The target is a 2-keto-4-pentenoate hydratase from Actinophytocola, possibly just one domain of the enzyme. The site is a patch of strands and loops where small and nonpolar residues lie alongside charged ones, and the binder is a nanobody.

Target sequence: MTAARFSPGALVEGPAAASIAFVLGSDVDGGTVWDVLAATRALCPVIVTGDRHVLGSPVPVPPVDLRLLGVVLERGGEVVATAAGAAQGHPAAAVAALGPLRAGEIVVTGPLASVGEVRSGDVLVASVGRLGSVEAAVV

Starting nanobody: EVQLVESGGGVVQPGGSLRLSCVASRIPVSLNDMAWYRQTPGNQRDWLATILNDGRTSYADSVKGRFTVSRDNAKNTVYLQMNSLRPEDTALYYCRDIFPRYWGQGTLVTVSS

In silico complex, binder last:
Amino acid sequence: MTAARFSPGALVEGPAAASIAFVLGSDVDGGTVWDVLAATRALCPVIVTGDRHVLGSPVPVPPVDLRLLGVVLERGGEVVATAAGAAQGHPAAAVAALGPLRAGEIVVTGPLASVGEVRSGDVLVASVGRLGSVEAAVV
Amino acid sequence: EVQLVESGGGVVQPGGSLRLSCVASRIPVSLNDMAWYRQTPGNQRDWLATILNDGRTSYADSVKGRFTVSRDNAKNTVYLQMNSLRPEDTALYYCRDIFPRYWGQGTLVTVSS
Repeated sequence: MTAARFSPGALVEGPAAASIAFVLGSDVDGGTVWDVLAATRALCPVIVTGDRHVLGSPVPVPPVDLRLLGVVLERGGEVVATAAGAAQGHPAAAVAALGPLRAGEIVVTGPLASVGEVRSGDVLVASVGRLGSVEAAVV
Repeated sequence: EVQLVESGGGVVQPGGSLRLSCVASRIPVSLNDMAWYRQTPGNQRDWLATILNDGRTSYADSVKGRFTVSRDNAKNTVYLQMNSLRPEDTALYYCRDIFPRYWGQGTLVTVSS
């Protein structure tokens, strides 16, 4: 639904999603998509379970419309969900809605491609166009 | 601001039943994926059940067959029917969207003789 501040942790049983993280390089005073994009140093693909996130490697913000990025969630080598970056509106708009943000913060969008359950032992891969992928096992 | 308020917890004997309620404000439960979690002292919160906006449901193995998640869109409420309760079901129970950002108070279920 809405964006959340990064909360690292192991992947757990239950719902899972692929999302995008924004790594801020400067403070955000305004609440616009432009303000967030201008402040963003890098983006990451993210696996989300529960209130925990596993981030992929940061990638400089690509010169493309983030709404049009493909988002894929795999479980055990099988695609289980797909979405576009725009699945919940502009990804940066969700980040802007959190309110004031500071340099160095990492903010994760709401779920973009999601499934209702994953189980211990499942290997998840979240892939986002232009941003690469991240893999982790559910504990 | 979105608020989710759980109720219906209490003390029940093993083998008993309870129905928990979760009333949502400012979001329609019919358009959001919702889930139940629980927590015992000193442990991480465990996922129990999911109800997706299209009505599909999923359950953790520990509660499958005993717990049923449902919703009433007219009352903007999600339910957890808990049957055949066991002492190990004693916990704080939370209803949230499927990717919770904060946990609030929850509702306490105690299963004991």

All structures and outcomes here come from computation, and none from measurement. Residues are numbered sequentially along each chain, without an antibody numbering scheme.

In the starting model, F99 in the binder's CDR3 loop rests against target P15, A16, A17, V48, P111 and S114. CDR2 hydrogen-bonds to target G116, E117 and R119. From the binder's framework, W47 lies against target E13, G14, P15 and E117, D61 forms a salt bridge with target R119, and W103 hydrogen-bonds to target D51. Each candidate is made from, and compared with, the baseline, meaning the best design so far. Mutations always refer to the binder.

What does N32V do, replacing a CDR1 asparagine that has no lasting contact with the target?

Prediction: Computed binding goes up, and N32V joins the baseline. The valine makes no lasting contact either. Elsewhere, binder Q44 meets target R52, and binder T50 loses its hydrogen bond to the target G116 backbone. The benefit may be indirect, perhaps through loop shape, but the contacts do not explain it.

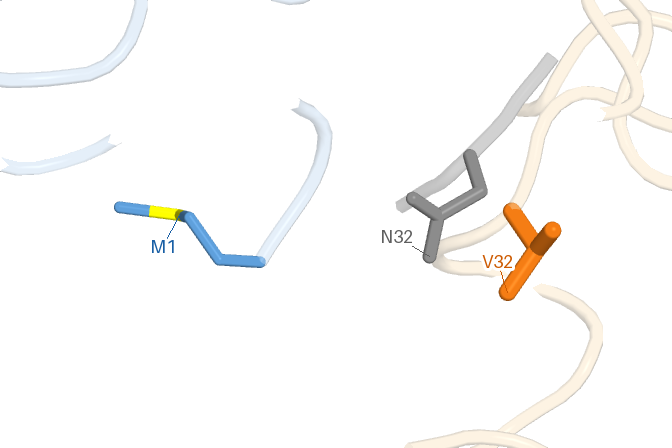
N32V is shown with target M1, with the old side chain in gray, the new one in orange and the target in blue. Throughout, dashed lines are the polar contacts of just the one model drawn; the text goes by what most predictions agree on, which may be fewer bonds.

Binder P100, in CDR3, rests against target G50. How does P100R fare?

Prediction: The mutation is predicted to impair binding and is set aside. The model cannot place this candidate reliably. Arginine adds charge and removes proline's backbone restraint, and either could be a poor match for the residues now around it.

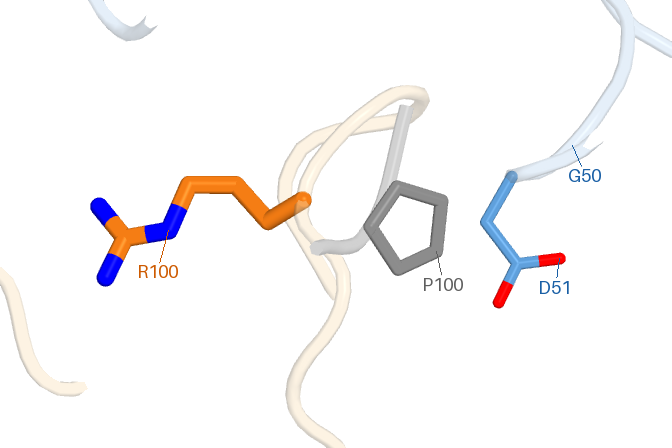
P100R is shown with target G50 and D51.

What happens when I98V removes a carbon from a CDR3 side chain that touches target P15?

Prediction: Predicted binding is essentially unchanged, so the baseline keeps isoleucine. Valine still reaches target P15, which suggests that the extra carbon matters little in this pose. The backbone of binder R45 gains a hydrogen bond to target R52, while binder D61 comes near the similarly charged target E13.

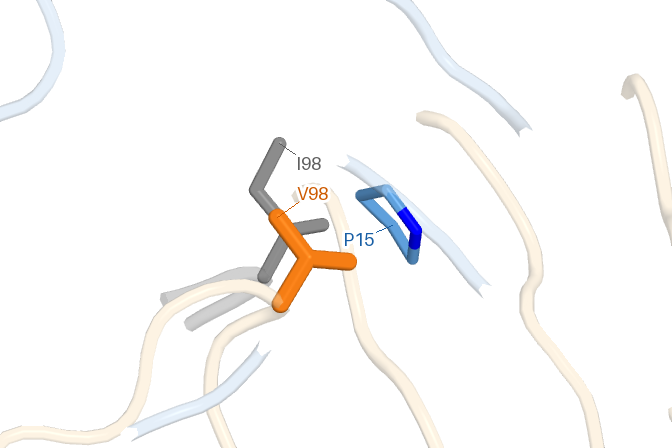
I98V is shown beside target P15.

In CDR2, binder S58 grazes target G116 and E117, and the backbone of binder Y59 hydrogen-bonds to target R119. Binder F99 covers the patch around target V48 and P111. What follows from S58K/Y59H/F99D?

Prediction: The predicted effect is strongly negative, and the candidate is dropped. No dependable pose emerges. Putting a charged aspartate where an aromatic ring covered nonpolar surface is a plausible cause, though the three mutations cannot be separated.

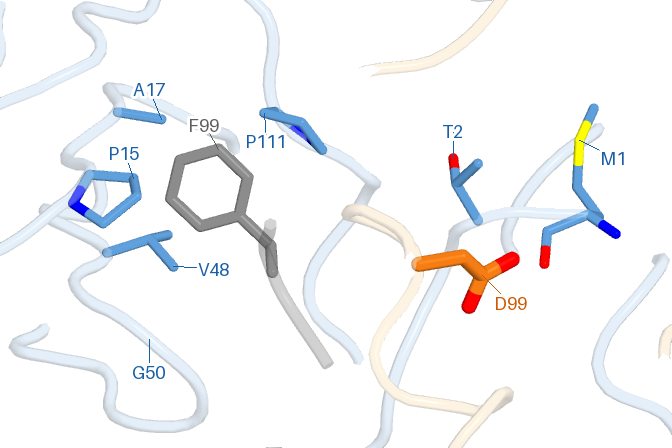
F99D, laid onto the earlier pose, is shown with target residues including P15, A17, V48 and P111.

Binder D33, in CDR1, has no stable target contact, and binder P100 still lies against target G50. What does D33M/P100R bring?

Prediction: This candidate is expected to be a stronger binder and becomes the baseline. The pose shifts, with the methionine settling on target P15, P111 and S114 and the arginine only brushing target A3. Binder T50 regains its hydrogen bond to target G116, while binder Y59 loses its bond to target R119. Since P100R alone was unfavorable, D33M appears to make the difference, probably by giving a largely nonpolar patch a flexible, hydrophobic partner.

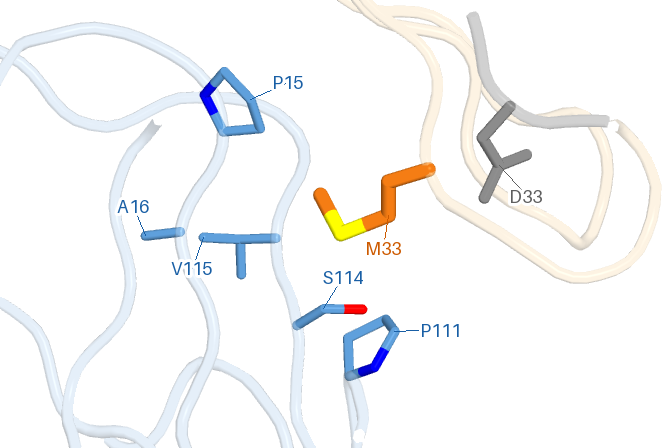
D33M is shown with target P15, A16, P111, S114 and V115.

Binder R96, in CDR3, lies against target G50 and D51. Does R96K, which keeps the positive charge, matter?

Prediction: Predicted binding is improved, and the lysine is carried forward. It forms a salt bridge with target D51, so the shorter side chain may position its charge better. Binder M33 also gains contact with target A16, and binder L52 with target S114 and V115.

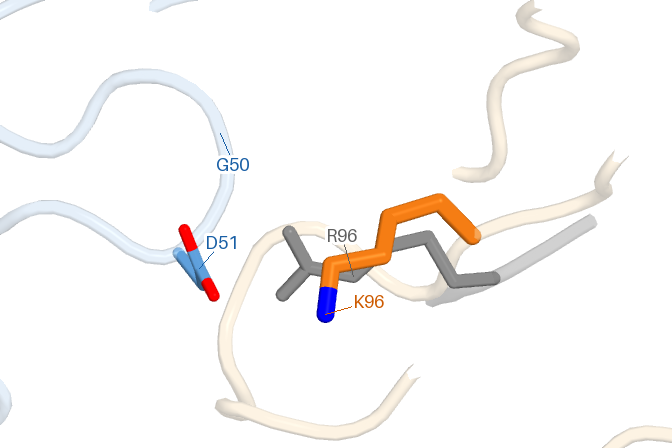
R96K is shown with target G50 and D51.

Further along CDR3, binder R101 touches target S7 and hydrogen-bonds to it. What is the effect of R101G?

Prediction: Computed binding goes down sharply, and the baseline stands. Glycine makes only glancing contact with target D51. Binder I98 loses a backbone-to-backbone hydrogen bond with that aspartate, and binder V32 and M33 lose touch with target T2 and A16, respectively. In this sequence context, removing the side chain may unsettle the loop.

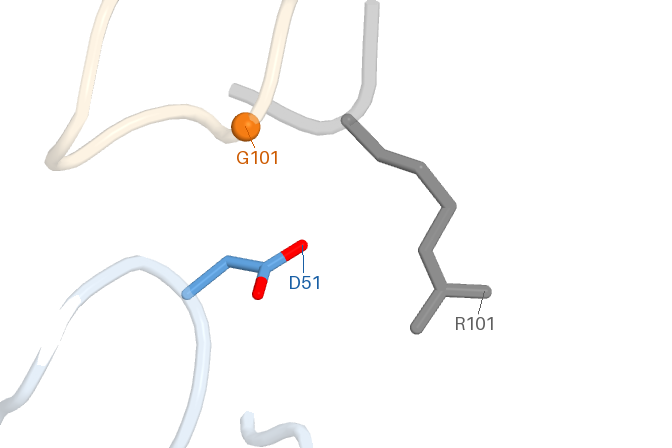
R101G is shown near target D51, with the old binder laid onto the new pose.

Binder Y59 now only skims target E117. How does Y59E change things?

Prediction: Computed binding stays about level, and the mutation is not adopted. Glutamate skims target E117 just as tyrosine did, and binder D61 comes close to that same negative charge. The side chain at position 59 seems to contribute little directly.

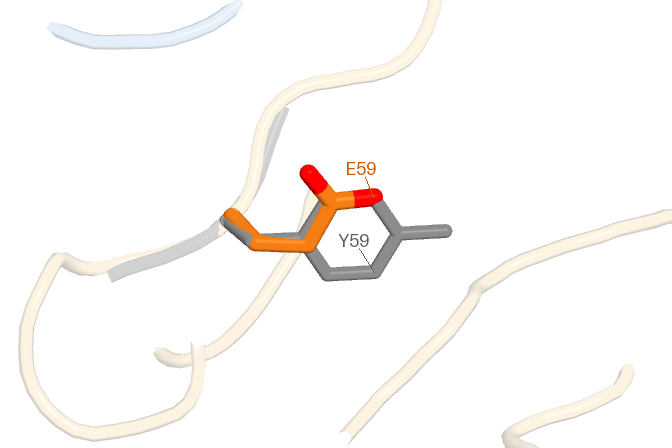
Y59E is shown with no target residue close enough to draw.

Binder I98 now touches target P15, V48 and G50 and shares a backbone hydrogen bond with target D51. With binder Y59 still at the edge of target E117, what does Y59E/I98V do?

Prediction: Predicted binding is reduced, so the pair is not kept. The glutamate stays peripheral, while the valine holds target P15 and G50 but loses V48 and the bond to D51. Binder V32, M33 and L52 also shed contacts. A looser fit may be responsible, although each mutation was neutral alone, I98V on an earlier baseline.

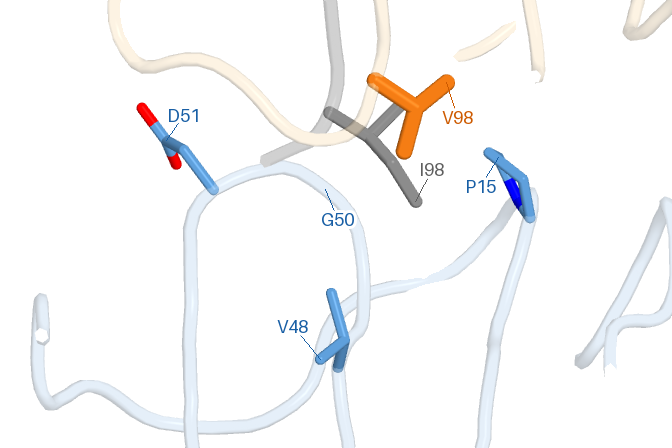
I98V is shown with target P15, V48, G50 and D51.

What about Y59Q/R101K, which replaces the tyrosine near target E117 and the arginine bonded to target S7?

Prediction: The predicted effect is roughly neutral, leaving the baseline as it is. Glutamine hardly engages target E117, and lysine lies against target D51 instead of S7. The bond to target S7 thus appears dispensable, or at least replaceable.

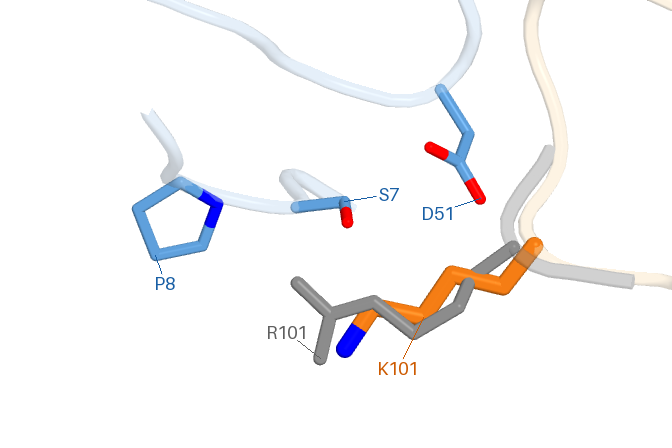
R101K is shown with target S7, P8 and D51.

Binder S58 sits against target G116, and its neighbor Y59 lightly touches target E117. How does S58L/Y59S turn out?

Prediction: This candidate is expected to be a much weaker binder and is discarded. Its pose is too uncertain to read. Other substitutions at position 59 are tolerated, so suspicion falls on leucine crowding the target loop, though neither mutation is tested alone.

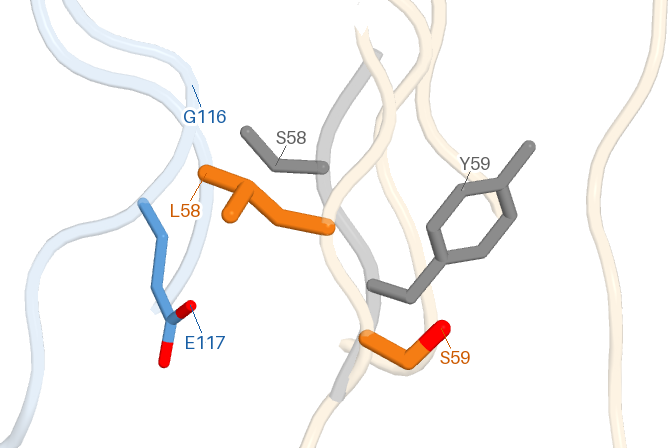
S58L/Y59S is shown with target G116 and E117.

Y59E/I98V/R101G alters the tyrosine near target E117, the isoleucine on target P15, V48, G50 and D51, and the arginine on target S7. What do they do together?

Prediction: The predicted effect is positive, and all three enter the baseline. Valine touches target P15 and G50, while glutamate and glycine merely graze target E117 and D51, respectively. Binder F99 gains target A3, as it did with R101G alone, and several contacts elsewhere disappear. These contacts do not explain why two unfavorable changes, R101G and Y59E/I98V, are favorable when combined. One possibility is that CDR3 settles differently when positions 98 and 101 both shrink.

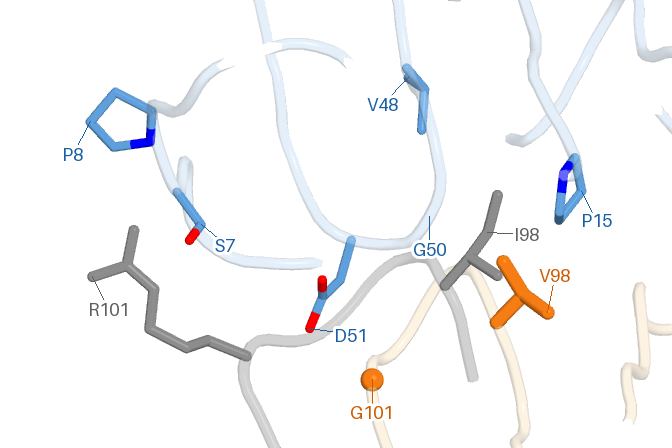
I98V and R101G are shown with target S7, P8, P15, V48, G50 and D51.

Binder L52, in CDR2, lies along target S114, V115 and G116, while binder G101 scarcely reaches target D51. What comes of L52E/G101Q?

Prediction: The pair is predicted to improve binding and is carried forward. The pose shifts, leaving the glutamate against target G116 and the glutamine against target A4. Binder M33 trades target P111 for V115 and G116, and binder Q44 hydrogen-bonds to target R52, while binder R56 loses its bond to the target S114 backbone. The gain may come from this overall reseating, and neither mutation can take sole credit.

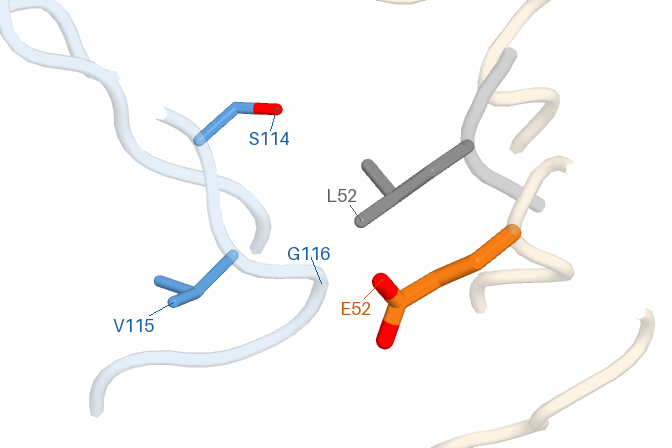
L52E is shown with target S114, V115 and G116.

Binder M33 now contacts target P15, S114, V115 and G116. How does the interface respond to M33W?

Prediction: Predicted binding is greatly reduced, so methionine stays. The model finds no trustworthy placement. Both residues are hydrophobic, but tryptophan's broad, rigid ring probably cannot fit where methionine's slender chain can bend.

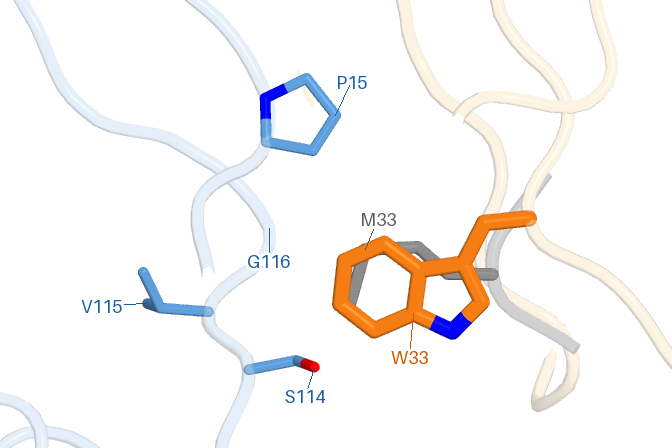
M33W is shown with target P15, S114, V115 and G116.

Binder E59 bonds through its backbone to target R119, binder F99 covers target P15, A16, A17, V48, P111 and S114, and binder R100 brushes target T2. What does E59D/F99L/R100K do?

Prediction: Computed binding goes down steeply, and none of the three is kept. Aspartate preserves the backbone bond and lysine remains marginal, but leucine only grazes target Q88, P111 and S114. Binder M33 and T50 also lose target P15. Loss of the aromatic ring is the likeliest cause, though it is not isolated here.

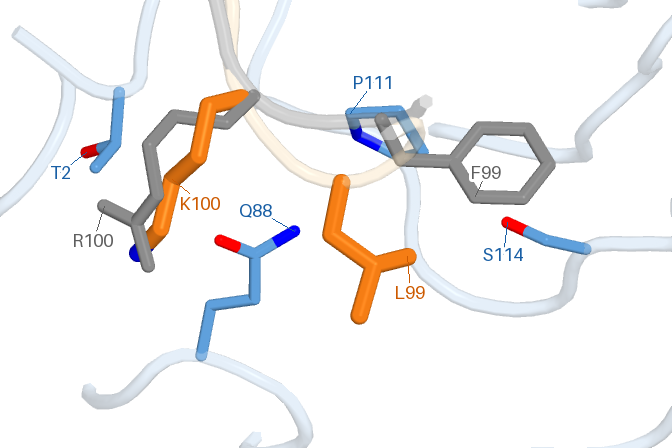
F99L and R100K are shown with target T2, Q88, P111 and S114, with the old binder laid onto the new pose.

Binder S58 now touches target E117 and hydrogen-bonds to it. What is the result of S58G?

Prediction: The mutation is predicted to impair binding severely, and serine is retained. Glycine hardly reaches target E117. Binder K96 loses its salt bridge to target D51, and binder T50 and F99 lose target P15 and A16, respectively. The small polar side chain may help hold the whole interface in position.

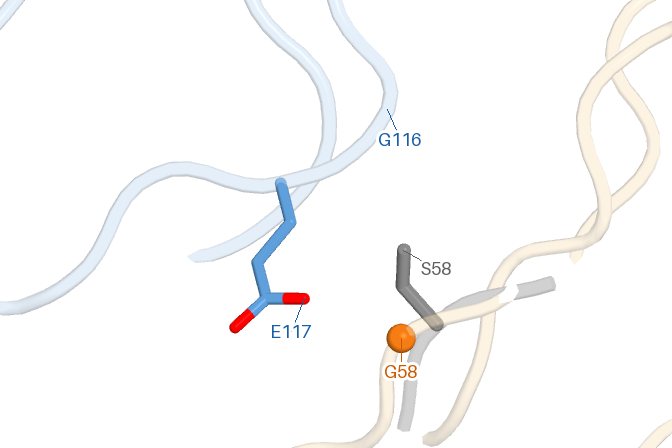
S58G is shown with target G116 and E117.

The best design overall is the baseline reached with L52E/G101Q. It differs from the start by N32V/D33M/L52E/Y59E/R96K/I98V/P100R/R101Q, is expected to be a much stronger binder, and has a confidently modelled interface.

Final nanobody: EVQLVESGGGVVQPGGSLRLSCVASRIPVSLVMMAWYRQTPGNQRDWLATIENDGRTSEADSVKGRFTVSRDNAKNTVYLQMNSLRPEDTALYYCKDVFRQYWGQGTLVTVSS

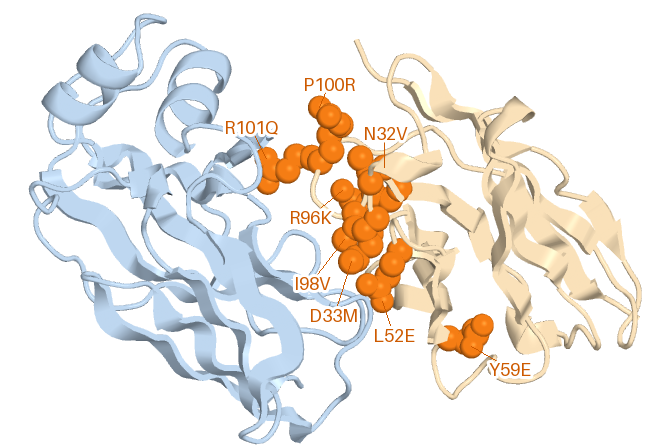
The final complex is shown with the target in pale blue, the binder in pale orange and the side chains that differ from the start as orange spheres.

Against this target, the predictions favor a hydrophobic center with well-placed polar contacts around it. In the center, they favor phenylalanine at binder position 99 over the patch around target A17, V48 and P111, and flexible methionine at binder position 33 beside target P15 and S114. Around it, they favor serine at binder position 58 to hydrogen-bond with target E117, and lysine at binder position 96 to pair with target D51. Binder Q44, W47, T50, D61 and W103 also contact the target, though none is varied.

The predictions argue against a bulky ring at binder position 33 and glycine at 58. With less certainty, because other mutations came along, they also disfavor large residues at 58 and aspartate or leucine at 99. Binder position 59 is more permissive, probably because it bonds through its backbone. Binder positions 98, 100 and 101 depend on the surrounding sequence, so mutations there are best judged in combination.